# Side-chain replacements in a minibinder against a DUF4919 protein

The target is a DUF4919 domain-containing protein from Dysgonomonas.

Target sequence: MKKYLFIAVAMLGSVTIVNAQTVTKRVVDRTNKGDSKTHYNYLLLDAVNYSDAAYSRYEKLVQDVWDKKSNANLTKNKIEALEEIDKYLTTVKETPIYKGGESYQLAVLAYLSAVKDKVIALEHLGTLGDDANTDAIVYNKASAKFTDISNEAIDLRNNVRDKKSEYEKTFYIQK

Starting binder sequence: SLIDELLANMQDLADYIKEAIADIQQAVDDGESPDAVEAKAKEHLMIYRQKKFRVERYIFAIKMQ

Backbone model:
């Protein structure tokens, strides 16, 4: 009897309108691809962008499974996404630190690890959401955890942007 | 734009919640068994989760820009 009341109440608490922060689009300048400082910047940025793309593909897959548009194995696809991000993580770890780039490279490493955590949390949530018998409290706890991990990843990506900007400023100080 | 997509999906979610609550209430008012009402509510909860996740994807995409 009380179970459906709990489900109805869970849906009633559901509309959170996030105030959209306007994000200024930025043009990535790759015109100096041939020098070492620009090549280093490009390598770190590509690792971030390719990891974001790997996550986005997995995220869409989870949605498609929930929407009955795919019967993909979420665990197998998680493993594949993590292996891909691990390749980018390894590439960054093995890249010699260019002068002035230590904080930037550390920020990228931290972010890539957070993207892996996001994939892991999403597979757990995706598996729970694919099961009609999942307890609502269990599901809501996993959803809150995924949200916390996603917000941490956003903070770390903002830190990558800030450290990239600081790294790029070293070009104007040196002659 | 991502903001237009977010707003459209938020409207879809809001409309669905209203419809789902009315459908559950109608089942209660019609005297359907507790088990039948629970089954209906669980089905609506799953659809709600799908629509909510789609909204969240747009929110995160905007924050990542």
């Amino acid at each position: 009897m009380k179970k459906y009341l709990f489900i109805a109440v869970a849906m009633l608490g559901s509309v959170t309108i996030v105030n959209a922060q306007t994000v200024t689009k930025r043009v990535v300048d790759r015109t100096n691809k041939g020098d070492s400082k620009t090549h280093y910047n490009y390598l770190l940025l590509d690792a971030v962008n390719y990891s974001d793309a790997a996550y986005s593909r997995y995220e869409k897959l989870v949605q498609d499974v929930w929407d009955k548009k795919s019967n993909a194995n979420l665990t197998k696809n998680k493993i594949e996404a993590l292996e891909e991000i691990d390749k980018y993580l390894t590439t960054v770890k093995e890249t010699p630190i260019y002068k002035g780039g230590e904080s930037y490279q550390l920020a990228v490493l931290a972010y890539l690890s957070a993207v892996k955590d996001k994939v892991i949390a999403l597979e757990h949530l995706g598996t729970l959401g694919d099961d009609a018998n999942t307890d609502a409290i269990v599901y809501n706890k996993a959803s809150a955890k995924f949200t916390d991990i996603s917000n941490e990843a956003i903070d770390l990506r903002n830190n990558v942007r800030d450290k990239k900007s600081e790294y790029e400023k070293t070009f104007y100080i040196q002659k | 734009s991502l903001i237009d997509e977010l707003l459209a999906n938020m409207q879809d979610l809001a409309d669905y919640i209203k419809e789902a609550i009315a459908d559950i209430q109608q089942a209660v008012d019609d005297g359907e068994s507790p088990d039948a009402v629970e089954a209906k509510a669980k089905e609506h909860l799953m659809i709600y989760r799908q629509k909510k996740f789609r909204v969240e994807r747009y929110i995160f995409a905007i924050k990542m820009q």

All structures and outcomes here are computed predictions of binding, and none has been measured.

## The far end of helix 2 and the contribution of helix 1

The first candidate, F60I in binder helix 2, is rated about level with the starting design, which remains the reference. Phe60 rests against target Ser150, whereas isoleucine finds no lasting partner. The binder also adopts a different pose, so the tie does not show that the side chains do the same job.

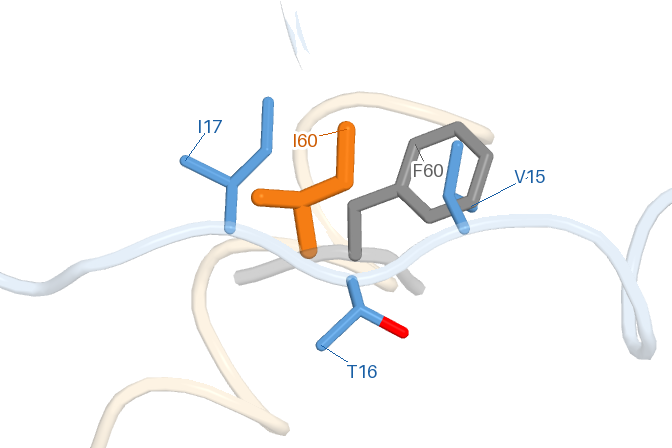
F60I, with the old binder laid onto the new pose, the old side chain in gray, the new one in orange and target Val15, Thr16 and Ile17 in blue. Dashes in these pictures mark polar contacts in a single prediction; a bond that most other predictions lack is treated as absent in the text.

In helix 1, M10Q is favored by the calculation and becomes the reference. Methionine only grazes target Thr16, while the glutamine amide hydrogen-bonds to its backbone. The pose shifts, and binder Met46 gains contact with target Asp130 and Asp131, so the benefit may reflect both the bond and the new seating.

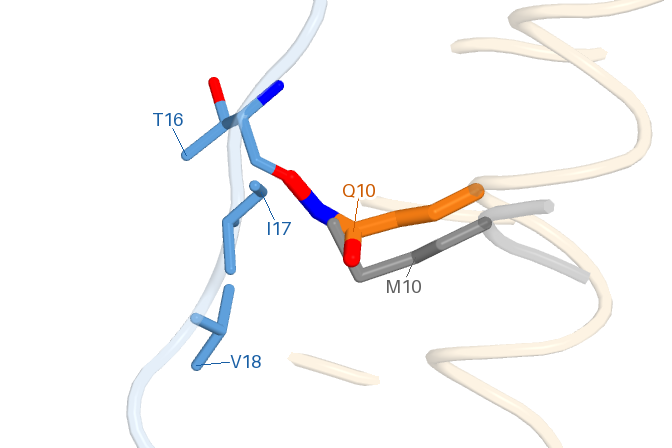
M10Q beside target Thr16, Ile17 and Val18.

The calculation disfavors K63Y, near the end of helix 2. Lysine lies along target Ile154, which tyrosine scarcely reaches, and binder Phe60 loses target Thr147, although binder Arg57 gains target Phe146. A flexible chain may fit here better than a rigid ring, and Lys63 stays.

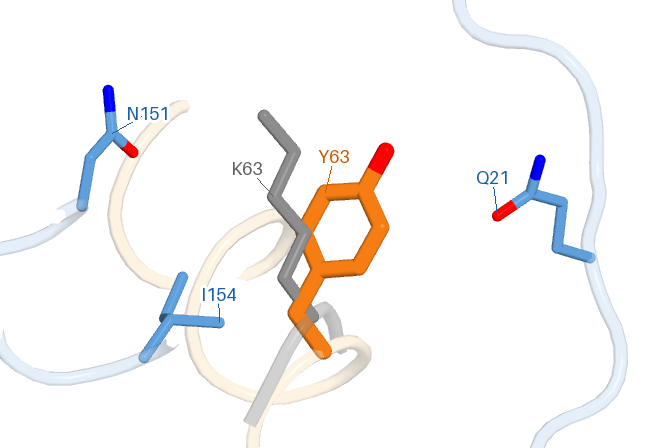
K63Y with target Gln21, Asn151 and Ile154.

## The middle of helix 2

The replacement Q50M is disfavored and set aside. Gln50 leans on target Trp66 and hydrogen-bonds to the backbone of target Gly129. Methionine gives up both and sits against target Asp67, probably a poor neighbor for a nonpolar side chain.

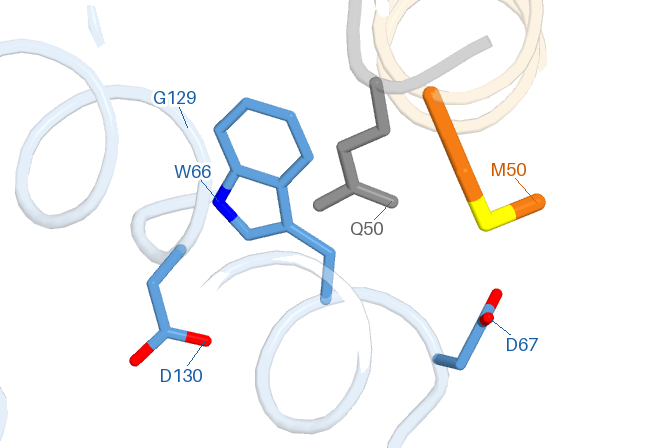
Q50M among target Trp66, Asp67, Gly129 and Asp130.

One turn along, F53Q is strongly disfavored. The phenylalanine ring nestles among target Trp66, Leu122, Leu125 and Phe146, and also meets Glu59 and Gln63. With glutamine, the binder cannot be placed reliably, suggesting that a smaller, polar group cannot satisfy this largely hydrophobic pocket. Phe53 is retained.

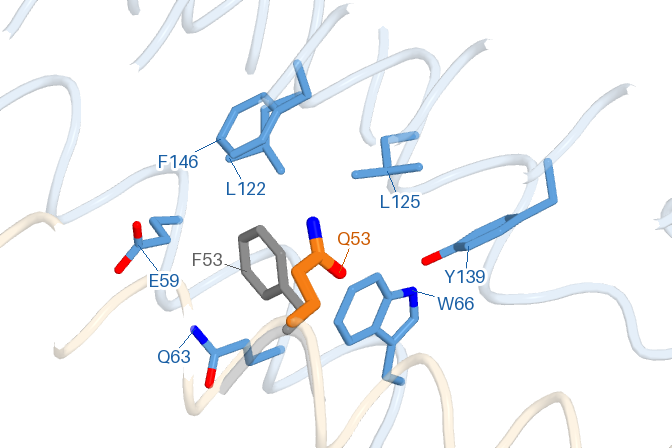
F53Q laid onto the earlier pose, with target residues including Trp66, Leu122, Leu125 and Phe146.

The candidate carrying R57Q is favored and takes over as the reference. Arginine forms a salt bridge with target Glu59 and a hydrogen bond with target Gln63. Glutamine forms neither, instead fitting against target Glu59 and Phe146. The shorter, neutral chain may be easier to accommodate beside the pocket, since a salt bridge does not always repay the cost of taking charges out of water.

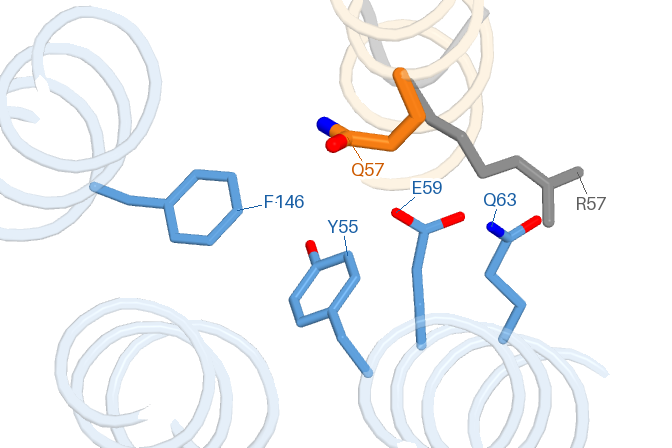
R57Q with target Tyr55, Glu59, Gln63 and Phe146.

## Around the target's N-terminal helix

With I17W in helix 1, the calculation shows no real preference, and the reference stands. Ile17 touches target Met11, but tryptophan has no stable contact. The pose shifts, parting binder Leu6, Gln10 and Ile21 from target Val18, Thr16 and Leu12, respectively. The contacts do not explain why these losses cost so little.

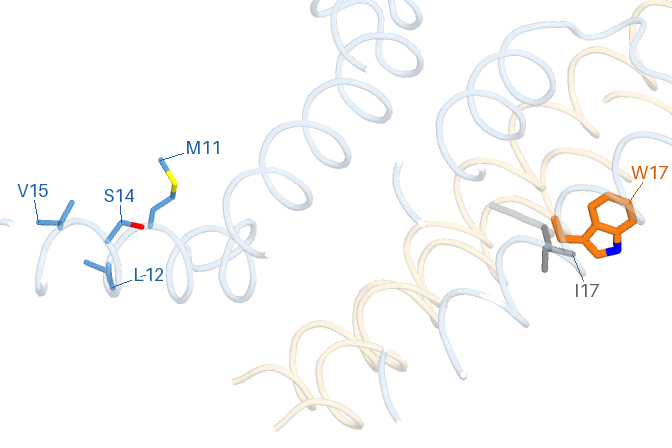
I17W near target Met11, Leu12, Ser14 and Val15.

Early in helix 2, K42F is heavily disfavored and is dropped. Lys42 only brushes target Ile7, Ala132 and Asn133, yet the phenylalanine variant has no dependable modelled placement. Such light contacts do not account for so large an effect, though lost charge or added bulk could contribute.

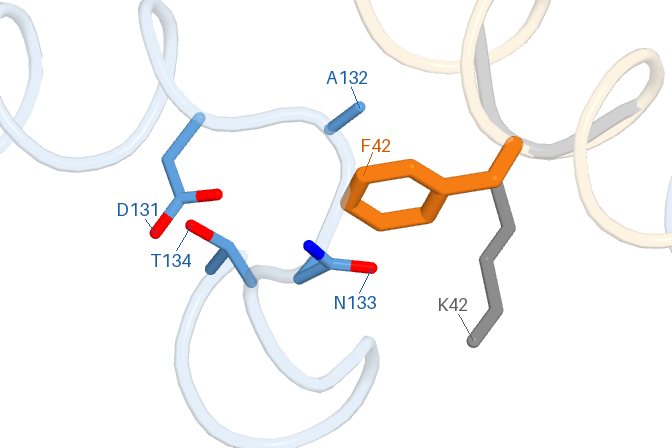
K42F laid onto the earlier pose, beside target Asp131, Ala132, Asn133 and Thr134.

## The target's Ile154 helix and the preceding loop

The calculation strongly disfavors F60D. In the current reference, Phe60 covers target Thr147, Ser150 and Ile154, whereas aspartate leaves the binding geometry uncertain. Since isoleucine was tolerated earlier, albeit in another pose, the likelier problem is a charge on this uncharged patch rather than loss of the ring alone. Phe60 stays.

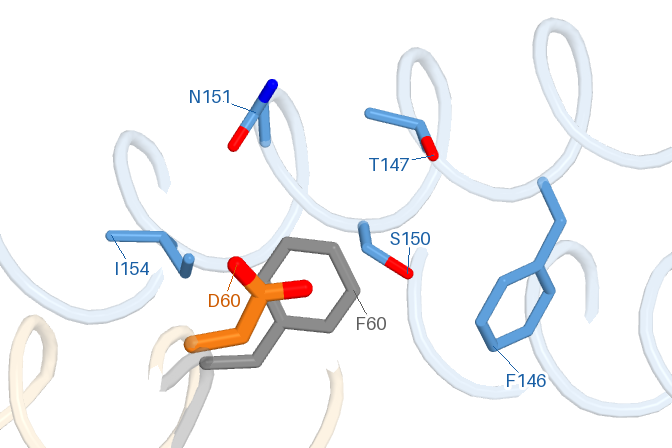
F60D laid onto the earlier pose, facing target residues including Thr147, Ser150 and Ile154.

A turn further on, K63D is also sharply disfavored and discarded. Lysine's contact with target Ile154 gives way to a complex that cannot be modelled with confidence. Together with the tyrosine result, this suggests that the site suits lysine's long aliphatic stem, and perhaps its positive charge.

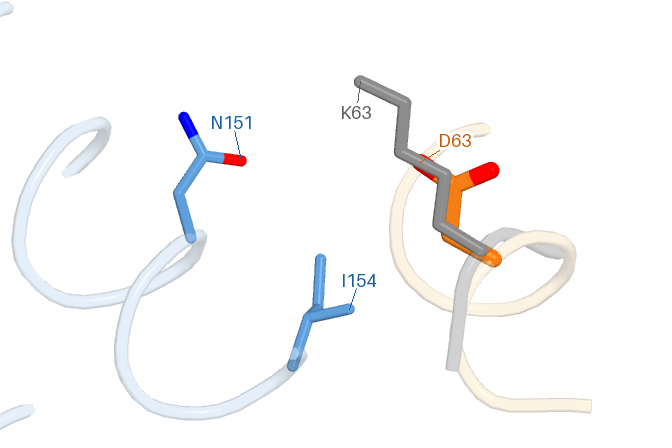
K63D laid onto the earlier pose, with target Asn151 and Ile154.

M46K, also in helix 2, is favored by the calculation and is carried into the reference. Like methionine, lysine lies against target Asp130, Asp131 and Ala132, but it brings a positive charge to this acidic loop, which plausibly outweighs the nearness of target Lys68. Elsewhere, binder Arg49 gains a hydrogen bond to the backbone of target Thr134, while binder Lys52 and Gln57 lose touch with target Ser14 and Phe146, respectively.

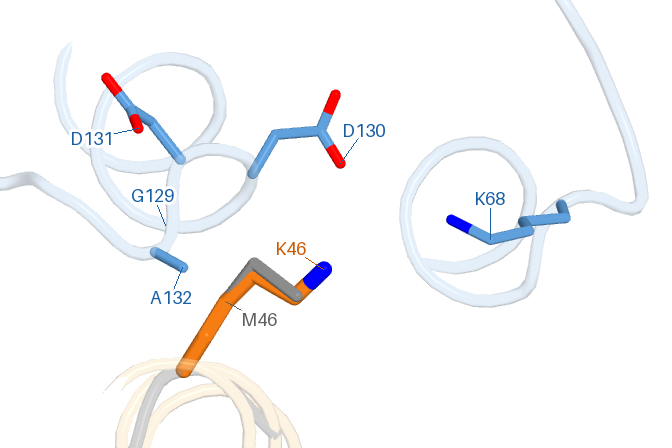
M46K with target Lys68 and the loop from Gly129 to Ala132.

## Near target Val18 and Glu59

The replacement I59V leaves the prediction essentially unchanged and is not adopted. Isoleucine at this helix 2 position has no persistent target contact, and valine merely skims target Val18. Binder Gln57 regains target Phe146, but trimming so peripheral a side chain appears to matter little.

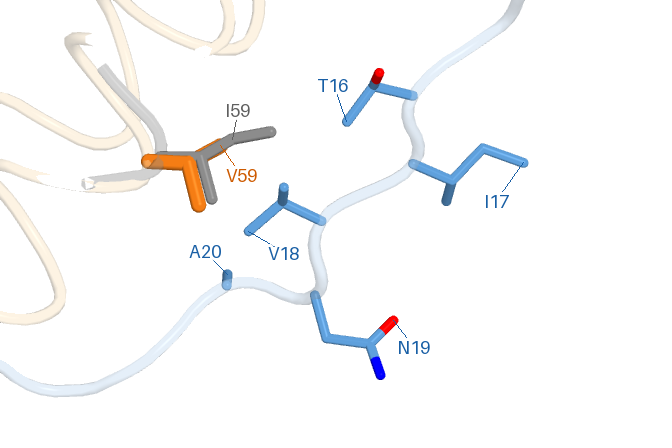
I59V beside the target segment from Thr16 to Ala20.

Q57H is neither favored nor disfavored, so glutamine remains. Histidine keeps the contact with target Glu59 and adds a hydrogen bond to it, while binder Phe60 trades target Ile154 for Phe146. Both side chains are polar, shorter than arginine and mostly uncharged, which may matter more than any particular bond.

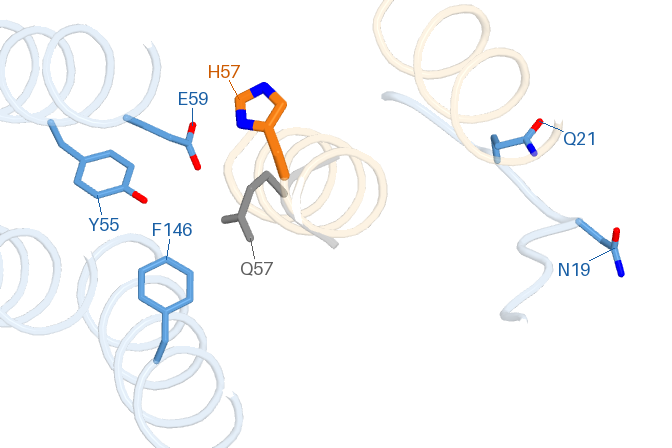
Q57H with target residues including Tyr55, Glu59 and Phe146.

For A61K, the outcome is about even, and the reference is kept. Alanine makes no regular contact from this part of helix 2, whereas lysine forms a salt bridge with target Glu59. Binder Gln57 and Gln65 also pick up target Phe146 and Val23, respectively. The ion pair may only offset the cost of ordering and desolvating the lysine.

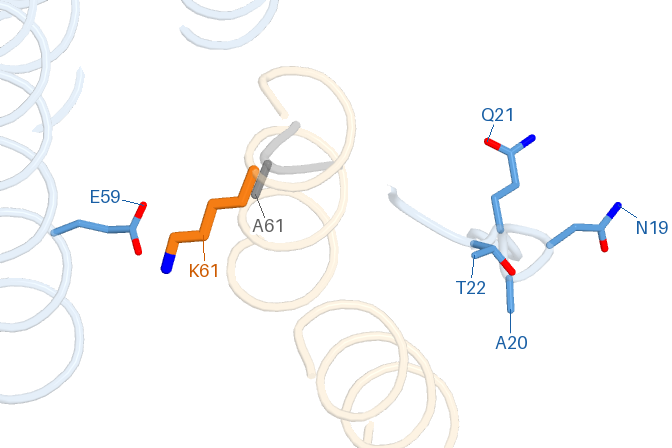
A61K with target Glu59 and the segment from Asn19 to Thr22.

## Along the length of helix 2

Near the start of the helix, E38W is disfavored by the calculation, and Glu38 stays. Glutamate pairs with the charge of target Lys3, while tryptophan spreads over target Lys3, Tyr4 and Ile7. Binder Ile21 and Leu45 gain packing and binder Lys42 hydrogen-bonds to target Asn133, though binder Met64 loses target Ala153. The broader contact apparently fails to make up for the lost salt bridge.

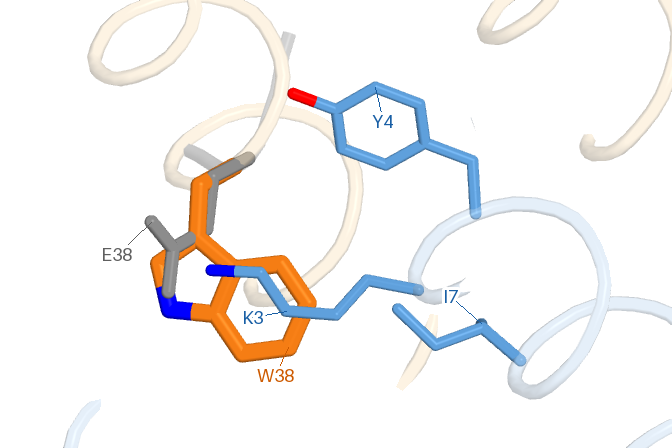
E38W against target Lys3, Tyr4 and Ile7.

The calculation is indifferent to A61S, which is not kept. Neither alanine nor serine engages the target consistently. Binder Gln57 recovers target Phe146, and binder Met64 loses a backbone hydrogen bond to target Arg161. As with lysine, the result points to a tolerant position.

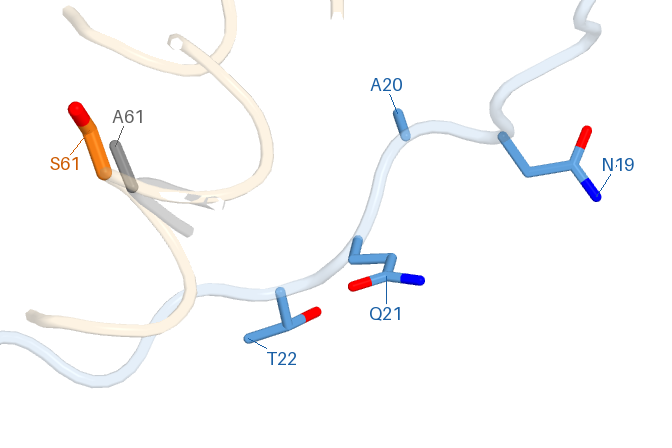
A61S near target Asn19, Ala20, Gln21 and Thr22.

The candidate with R54E is disfavored by a wide margin, leaving the reference in place. Arg54, midway along the helix, lies against target Gln63, hydrogen-bonds to it and forms a salt bridge with target Asp67. Glutamate yields no trustworthy pose, plausibly because attraction to Asp67 turns into repulsion.

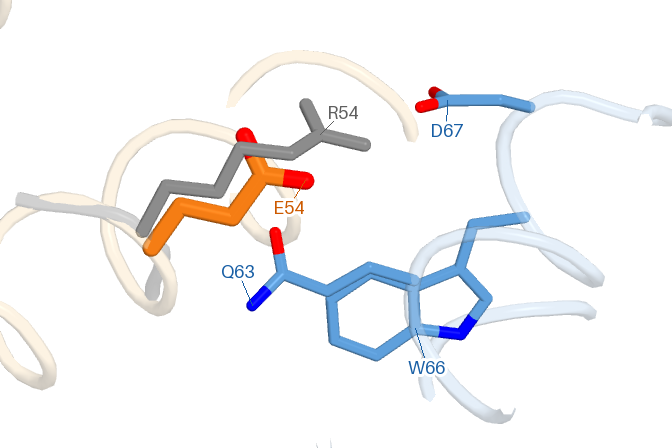
R54E laid onto the earlier pose, with target Gln63, Trp66 and Asp67.

## The interface as a whole

The best design combines M10Q, R57Q and M46K. The calculation strongly favors it over the start, and its interface is predicted with confidence.

Final binder sequence: SLIDELLANQQDLADYIKEAIADIQQAVDDGESPDAVEAKAKEHLKIYRQKKFRVEQYIFAIKMQ

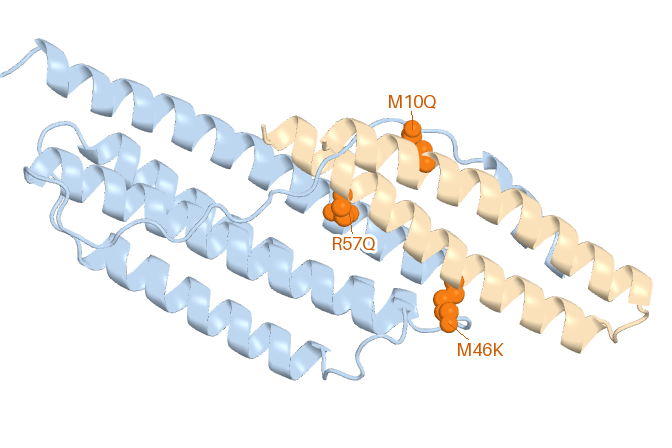
The final complex, with the target in pale blue, the binder in pale orange and the side chains that differ from the start as orange spheres.

The predictions favor a binder whose helix 2 carries most of the interface, with a large hydrophobic side chain, Phe53, in the target pocket lined by Trp66, Leu122, Leu125 and Phe146. Further along, they favor a nonpolar residue at binder position 60 and a long, flexible lysine at 63, beside target Ile154. Charges are preferred where they complement the target: binder Glu38 at target Lys3, binder Arg54 at target Asp67, and binder Lys46 at the acidic loop. Glutamine suits binder positions 10 and 50, where it reaches the target backbone, and glutamine or histidine suits 57. Binder Lys42 is best kept, although its role is unclear.

The changes to avoid, on these predictions, are acidic residues at binder positions 54, 60 and 63, glutamine at 53, methionine at 50, and the aromatic replacements tried at 38, 42 and 63. Positions 17, 59 and 61 accept the replacements tested without gain, and an extra contact or salt bridge does not by itself improve predicted binding.